The target is an RrF2 family transcriptional regulator from the bacterial candidate phyla. A 79-residue minibinder starts out against a site formed by the target's N-terminal tail, a helix and the loop preceding that helix. All structures and binding outcomes here come from computation, not measurement.

Target sequence: MTMLYSNAAGYAIRALTQLALSQSESGQPSPVKELAEREKIPQHFLGKVFQTLTRAGILASTRGPHGGFALARPASQITLYEIVQAIDGTAALESCVIGLAGCSDQHPCPHHSRWKPVRDQIRNYLQGTTLEDLARALRETTQQKTRRRR

Starting binder, which is the first parent: GEEEKEEAIPGVNEEPMRKIAEALIPFFEDMIKTASPKQRKLFEMMIKILEKGDYFHSLNFIFYFLRNNEEFRKILAAQ

Backbone model:
């Protein structure tokens, strides 16, 4: 599921949300294999994404028998904006309506004045939403399903 | 016994999605001002989808459509 970012960023957000939930419950790092299996993401692809997220300072890796990946900062301090920025780049988040280069306040395309409010609202959403918010929402979904009657 | 079919997107805050949708409507209205009849129909359809008020699903559809639609790209390139 991707709304305002690439499929790769969407996979990153899904995996990081599960990692945040896991980490809050156990305190242990998560192996890439376990996250990939749970979210049904190809393991080699998730491995590449996690390397990118580590370089961006979102994840930290540890070696050894208790190794894997953990959030490098609290989930409440990691926004969707910085995840998307790490995977898709800043230009996709700051450019005009379909990523046309050169559109800015100094060099506006014909649609700039109407697109800017849309882009600003997308940015506000991404900047205002954290991994903790998503992990909380996911936990609530799981609890609702376990209380379902039959 | 299917009272919980609608839990696929639990806990999603509709307020940020509403704000994005409300900003998109004037954008499409502006595009209509210079649009051909075919292009106008496209933007009017997008506005109607947003006005239904299921913002999360509406926005997902609209952004997927905009990313993959050559007619929309032609509209932007022509202007």

Is binding predicted to be tighter, looser or the same with L24N and F56Y? Much looser. In the parent, L24 lies against target V118 and F56 against target M1, but the mutant cannot be placed reliably. A polar amide probably suits the valine poorly, although the tyrosine may share the blame.

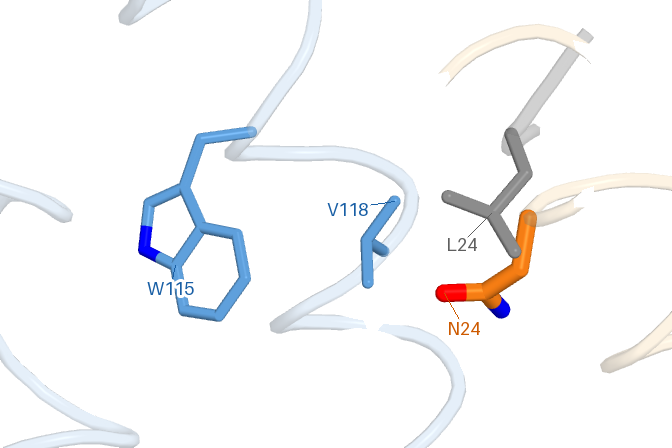
L24N beside target W115 and V118, with the old side chain gray, the new one orange and target residues blue. The close-ups each come from a single predicted structure, whose polar contacts are dashed; the text counts only contacts that most of the models share.

Do I20Y and F56Y leave predicted binding intact? No, they impair it severely, and again no dependable complex emerges. The parent's I20 sits against target Q121 and I122, where a tyrosine may be too bulky. Since both mutants so far contain F56Y, that mutation is also suspect.

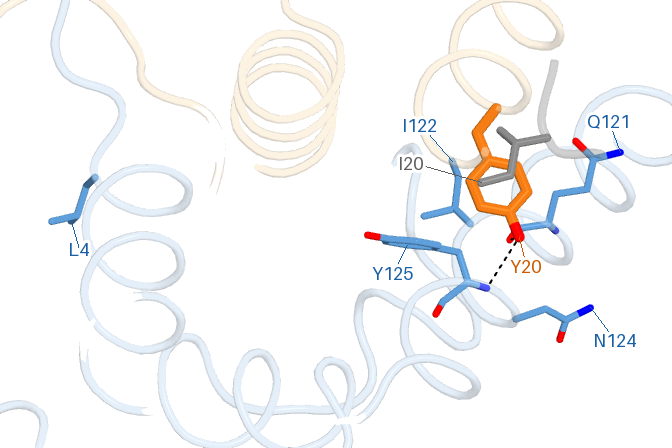
I20Y with target L4, Q121, I122 and Y125.

How does the mutant with E7T, P10I and R67Q fare against the parent in prediction? It fares worse, and the binder shifts. R67 hydrogen-bonds to the backbone of target M3 and Y5, whereas the shorter glutamine merely rests against T2. I10 gains a contact with target I13, and position 7 makes no lasting contact either way. The lost hydrogen bonds are a plausible cause.

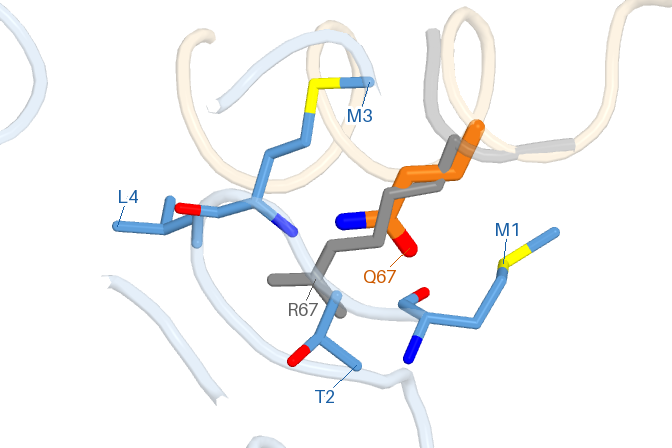
R67Q near target M1 to L4, with the old binder laid onto the new pose.

Would a mutant with P10F and N60R be expected to lose grip? No, its grip tightens, and it becomes the parent. The phenylalanine reaches target M3 where proline had no stable contact, while R60 only grazes the tail that N60 leaned on. The binder shifts, and its first helix forms salt bridges: E2 to target R14, E4 to target K145 and K5 to target E39. Engaging this helix probably explains the gain.

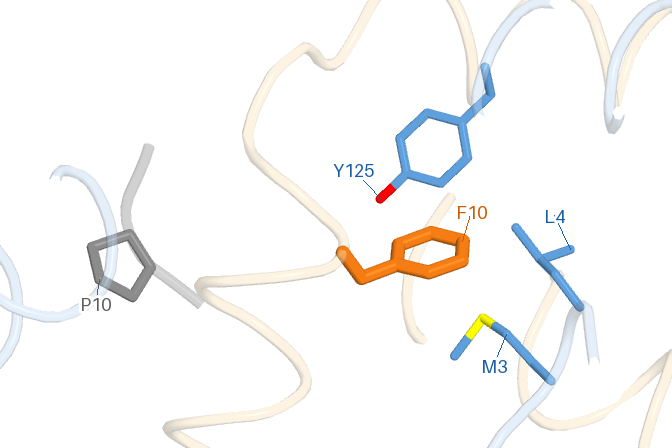
P10F near target M3, L4 and Y125, with the old binder laid onto the new pose.

What is the expected effect of A23G, F27Y and Q79E? Binding diminishes greatly, with no trustworthy pose. In the parent, A23 meets target P117 and V118, F27 meets V97, R114 and W115, and Q79 meets H111. Glycine may destabilize the helix, and the new hydroxyl or charge may be hard to accommodate, but these effects cannot be separated.

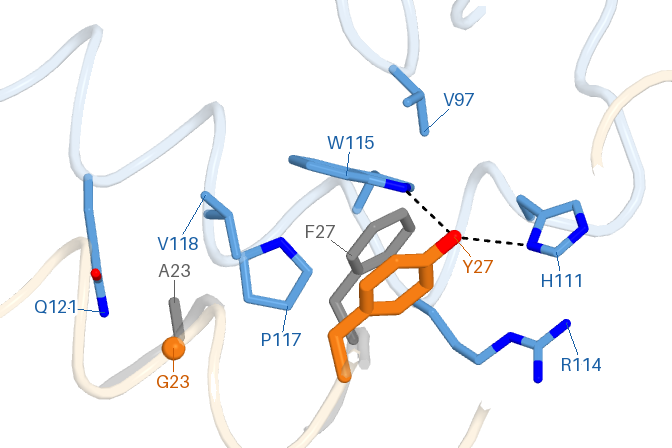
F27Y and A23G with target V97, R114, W115, P117 and V118.

Tighter, looser or the same: what is predicted for V12A, M17L and I75A? Tighter, so all three are carried forward. Leucine keeps methionine's contact with target Y125, A12 largely withdraws from target D133 and L134, and position 75 stays off the interface. Binder I9 now reaches target L138 and F10 reaches I13, although other contacts disappear. The first helix may settle better, but no single mutation can take the credit.

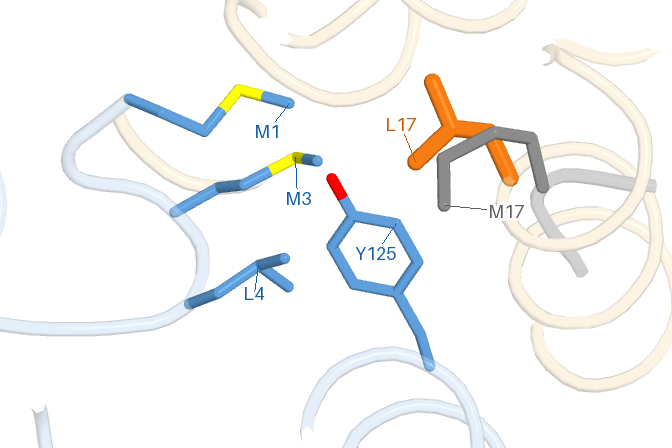
M17L with target M1, M3, L4 and Y125.

Does modelled binding survive L66F and L76F? Yes, essentially untouched, and the parent stays. F66 presses against target I98, which leucine only brushed, and against W115. F76 moves to target L100, giving up contacts with V97 and H111, including a backbone hydrogen bond. Gains and losses may cancel.

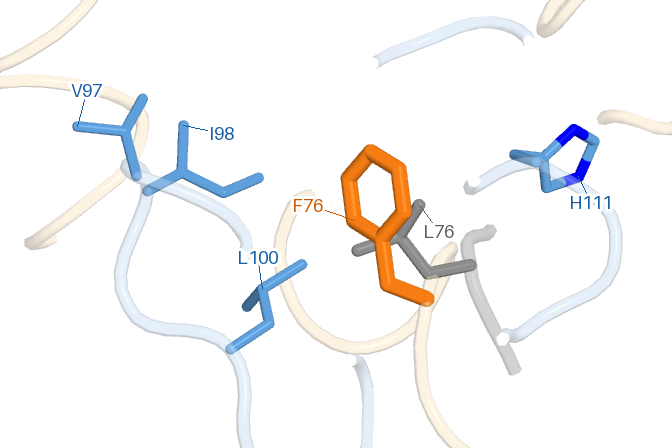
L76F with target V97, I98, L100 and H111.

How do F10I, A23M and L59E fare in prediction? Far worse, with the binder displaced. I10 loses the ring's contacts with target M1, Y5 and I13, and the charged E59 abandons target M3. M23 spreads from target V118 to P117 and Q121, perhaps wedging the helices apart. Losing nonpolar cover over the target's tail is probably costly too.

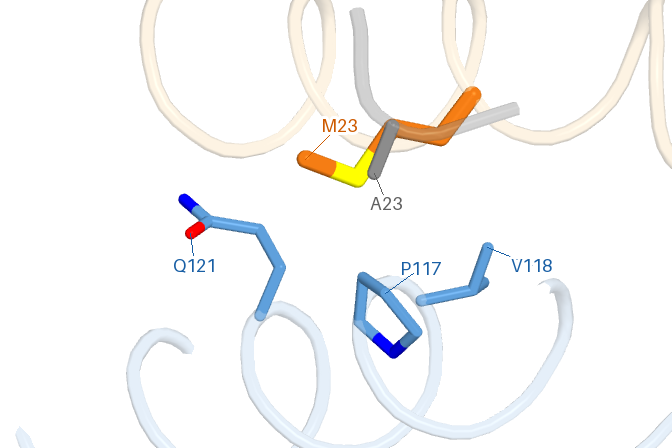
A23M with target P117, V118 and Q121.

Would L17S and M31I loosen the computed grip? Yes, greatly. The small, polar serine no longer reaches target Y125, and binder I9 and L24 lose contact with target L138 and W115, respectively. Isoleucine keeps methionine's contact with target H111, so the serine is the likelier cause.

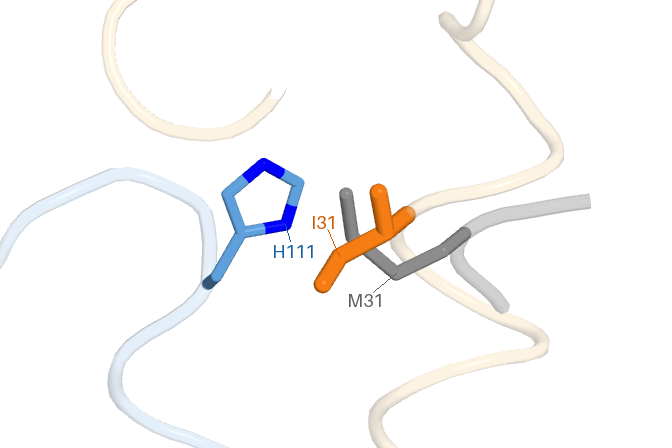
M31I beside target H111.

What should be expected of E2W, E6Y and F63L? Weaker binding. W2 still touches target R14 but cannot form a salt bridge. Y6 trades a hydrogen bond to the backbone of target M1 for one to E39, and also meets R14 and T17. L63 keeps target M3 and gains L4 but loses W115. The new contacts apparently fail to repay the lost ones.

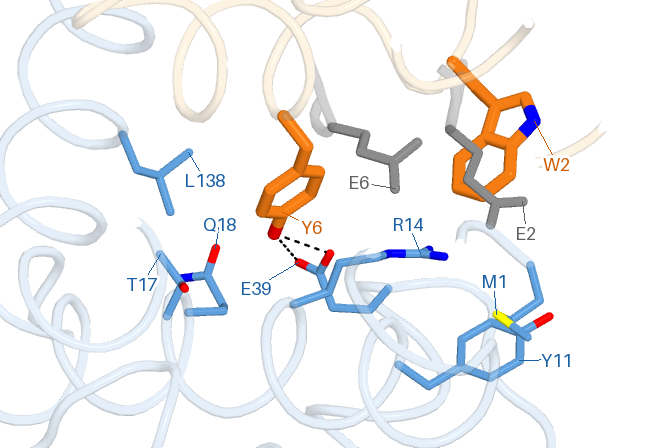
E6Y and E2W with target M1, R14, T17 and E39.

Is the prediction for I20E and D30K tighter, looser or the same? Far looser, with no credible placement of the binder. Glutamate puts a charge where isoleucine meets target Q121 and I122. Lysine replaces the aspartate that pairs with target R114, presumably turning attraction into repulsion. Either could be enough.

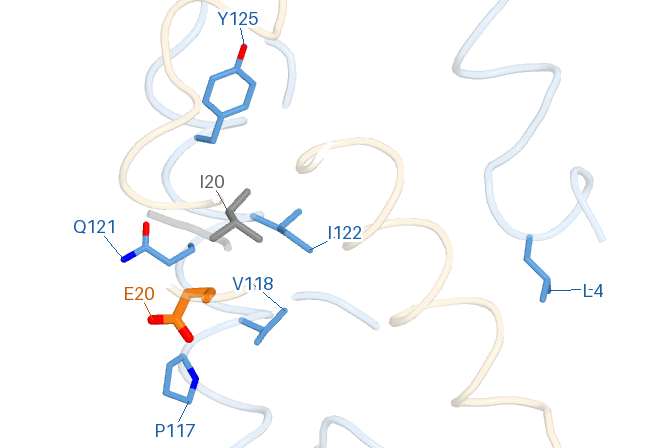
I20E with target L4, V118, Q121, I122 and Y125.

Do E2L and I20L preserve predicted binding? No, they impair it. L2 forfeits the salt bridge and only skims target R14 and E39. L20 keeps target Q121 and I122 and adds V118, so its contacts reveal no obvious defect. The missing charge or leucine's different branching could be responsible.

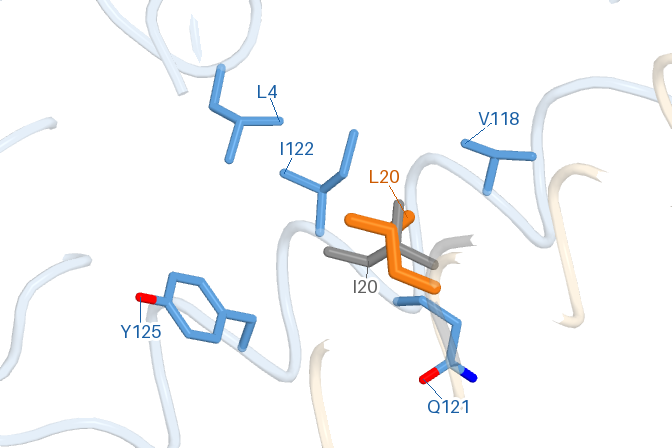
I20L with target V118, Q121 and I122.

How does a mutant with I9L and P16G compare in the modelling? It fares better and becomes the parent. Each changed residue touches less: L9 keeps target L134 but leaves T17 and L138, and G16 scarcely reaches target Y125. However, binder F10 trades target I13 for M3 and L4 and gains a backbone hydrogen bond to Y125. Removing the rigid proline may let the ring seat better, though the leucine could contribute.

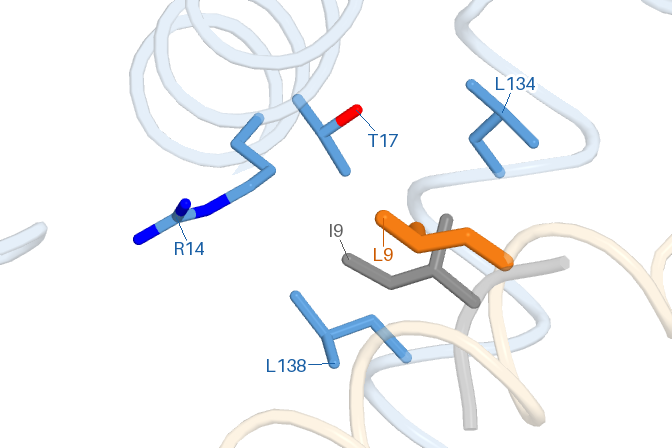
I9L with target R14, T17, L134 and L138.

Would A8V, F72Y and Q79N cost any predicted grip? No, it stays about the same, and the parent is retained. V8 extends alanine's contact with target T141 to A137 and L138. Position 72 remains marginal, brushing target L100 instead of I98. The shorter N79 keeps target H111 but loses the hydrogen bond to R114, perhaps offsetting valine's gain.

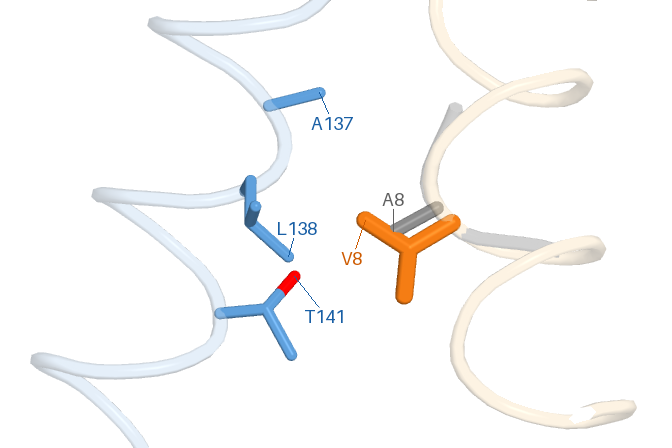
A8V with target A137, L138 and T141.

What effect on binding is expected from E2G and L76Q? Essentially none, so neither is kept. G2 loses the salt bridge to target R14, and Q76 leaves target H111 for L100. Binder D30 hydrogen-bonds to H111 and gives up its salt bridge to R114. These polar contacts seem dispensable or interchangeable in this parent.

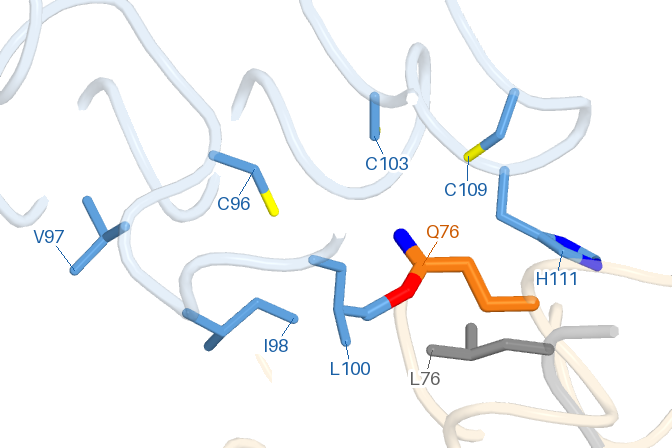
L76Q with target V97, I98, L100 and H111.

Are E2Q and I20A predicted to make binding tighter, looser or the same? Much looser. Q2 still hydrogen-bonds to target R14, while A20 keeps target Q121 and I122 but loses L4 and Y125. Because this parent tolerates even glycine at position 2, the alanine is the probable cause, leaving a gap between the target's tail and helix.

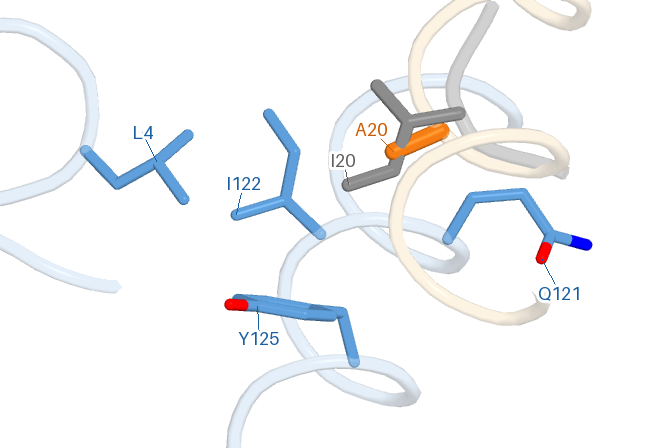
I20A with target L4, Q121, I122 and Y125.

The best design carries I9L, P10F, V12A, P16G, M17L, N60R and I75A. It is predicted to bind far better than the starting binder, with a confidently modelled interface.

Final sequence: GEEEKEEALFGANEEGLRKIAEALIPFFEDMIKTASPKQRKLFEMMIKILEKGDYFHSLRFIFYFLRNNEEFRKALAAQ

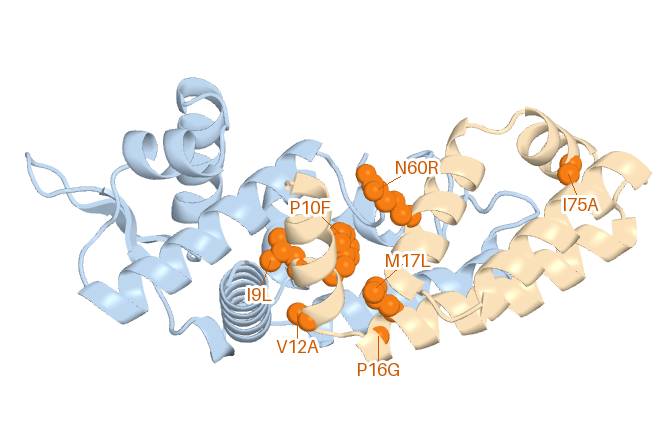
The final complex, with the target pale blue, the binder pale orange and side chains that differ from the start as orange spheres.

The predictions favor a binder that covers the nonpolar surface spanning target M3, L4, W115, V118, I122 and Y125. Isoleucine at binder position 20 appears central, since every mutant replacing it fares worse, though each also carries another mutation. Phenylalanines at 10, 27 and 63 and leucines at 17, 24 and 59 complete the cover, with a small alanine at 23 facing target V118.

Around this core, the predictions favor R67 bonding to the backbone of the target's tail, and a first helix that brings L9 to target L134 and complementary charges to R14, E39 and K145. Binder positions 2, 8, 66, 72 and 76 look more forgiving. The changes to avoid are polar or charged side chains in the core, a different size or shape at 20 or 23, and probably a positive charge opposite target R114.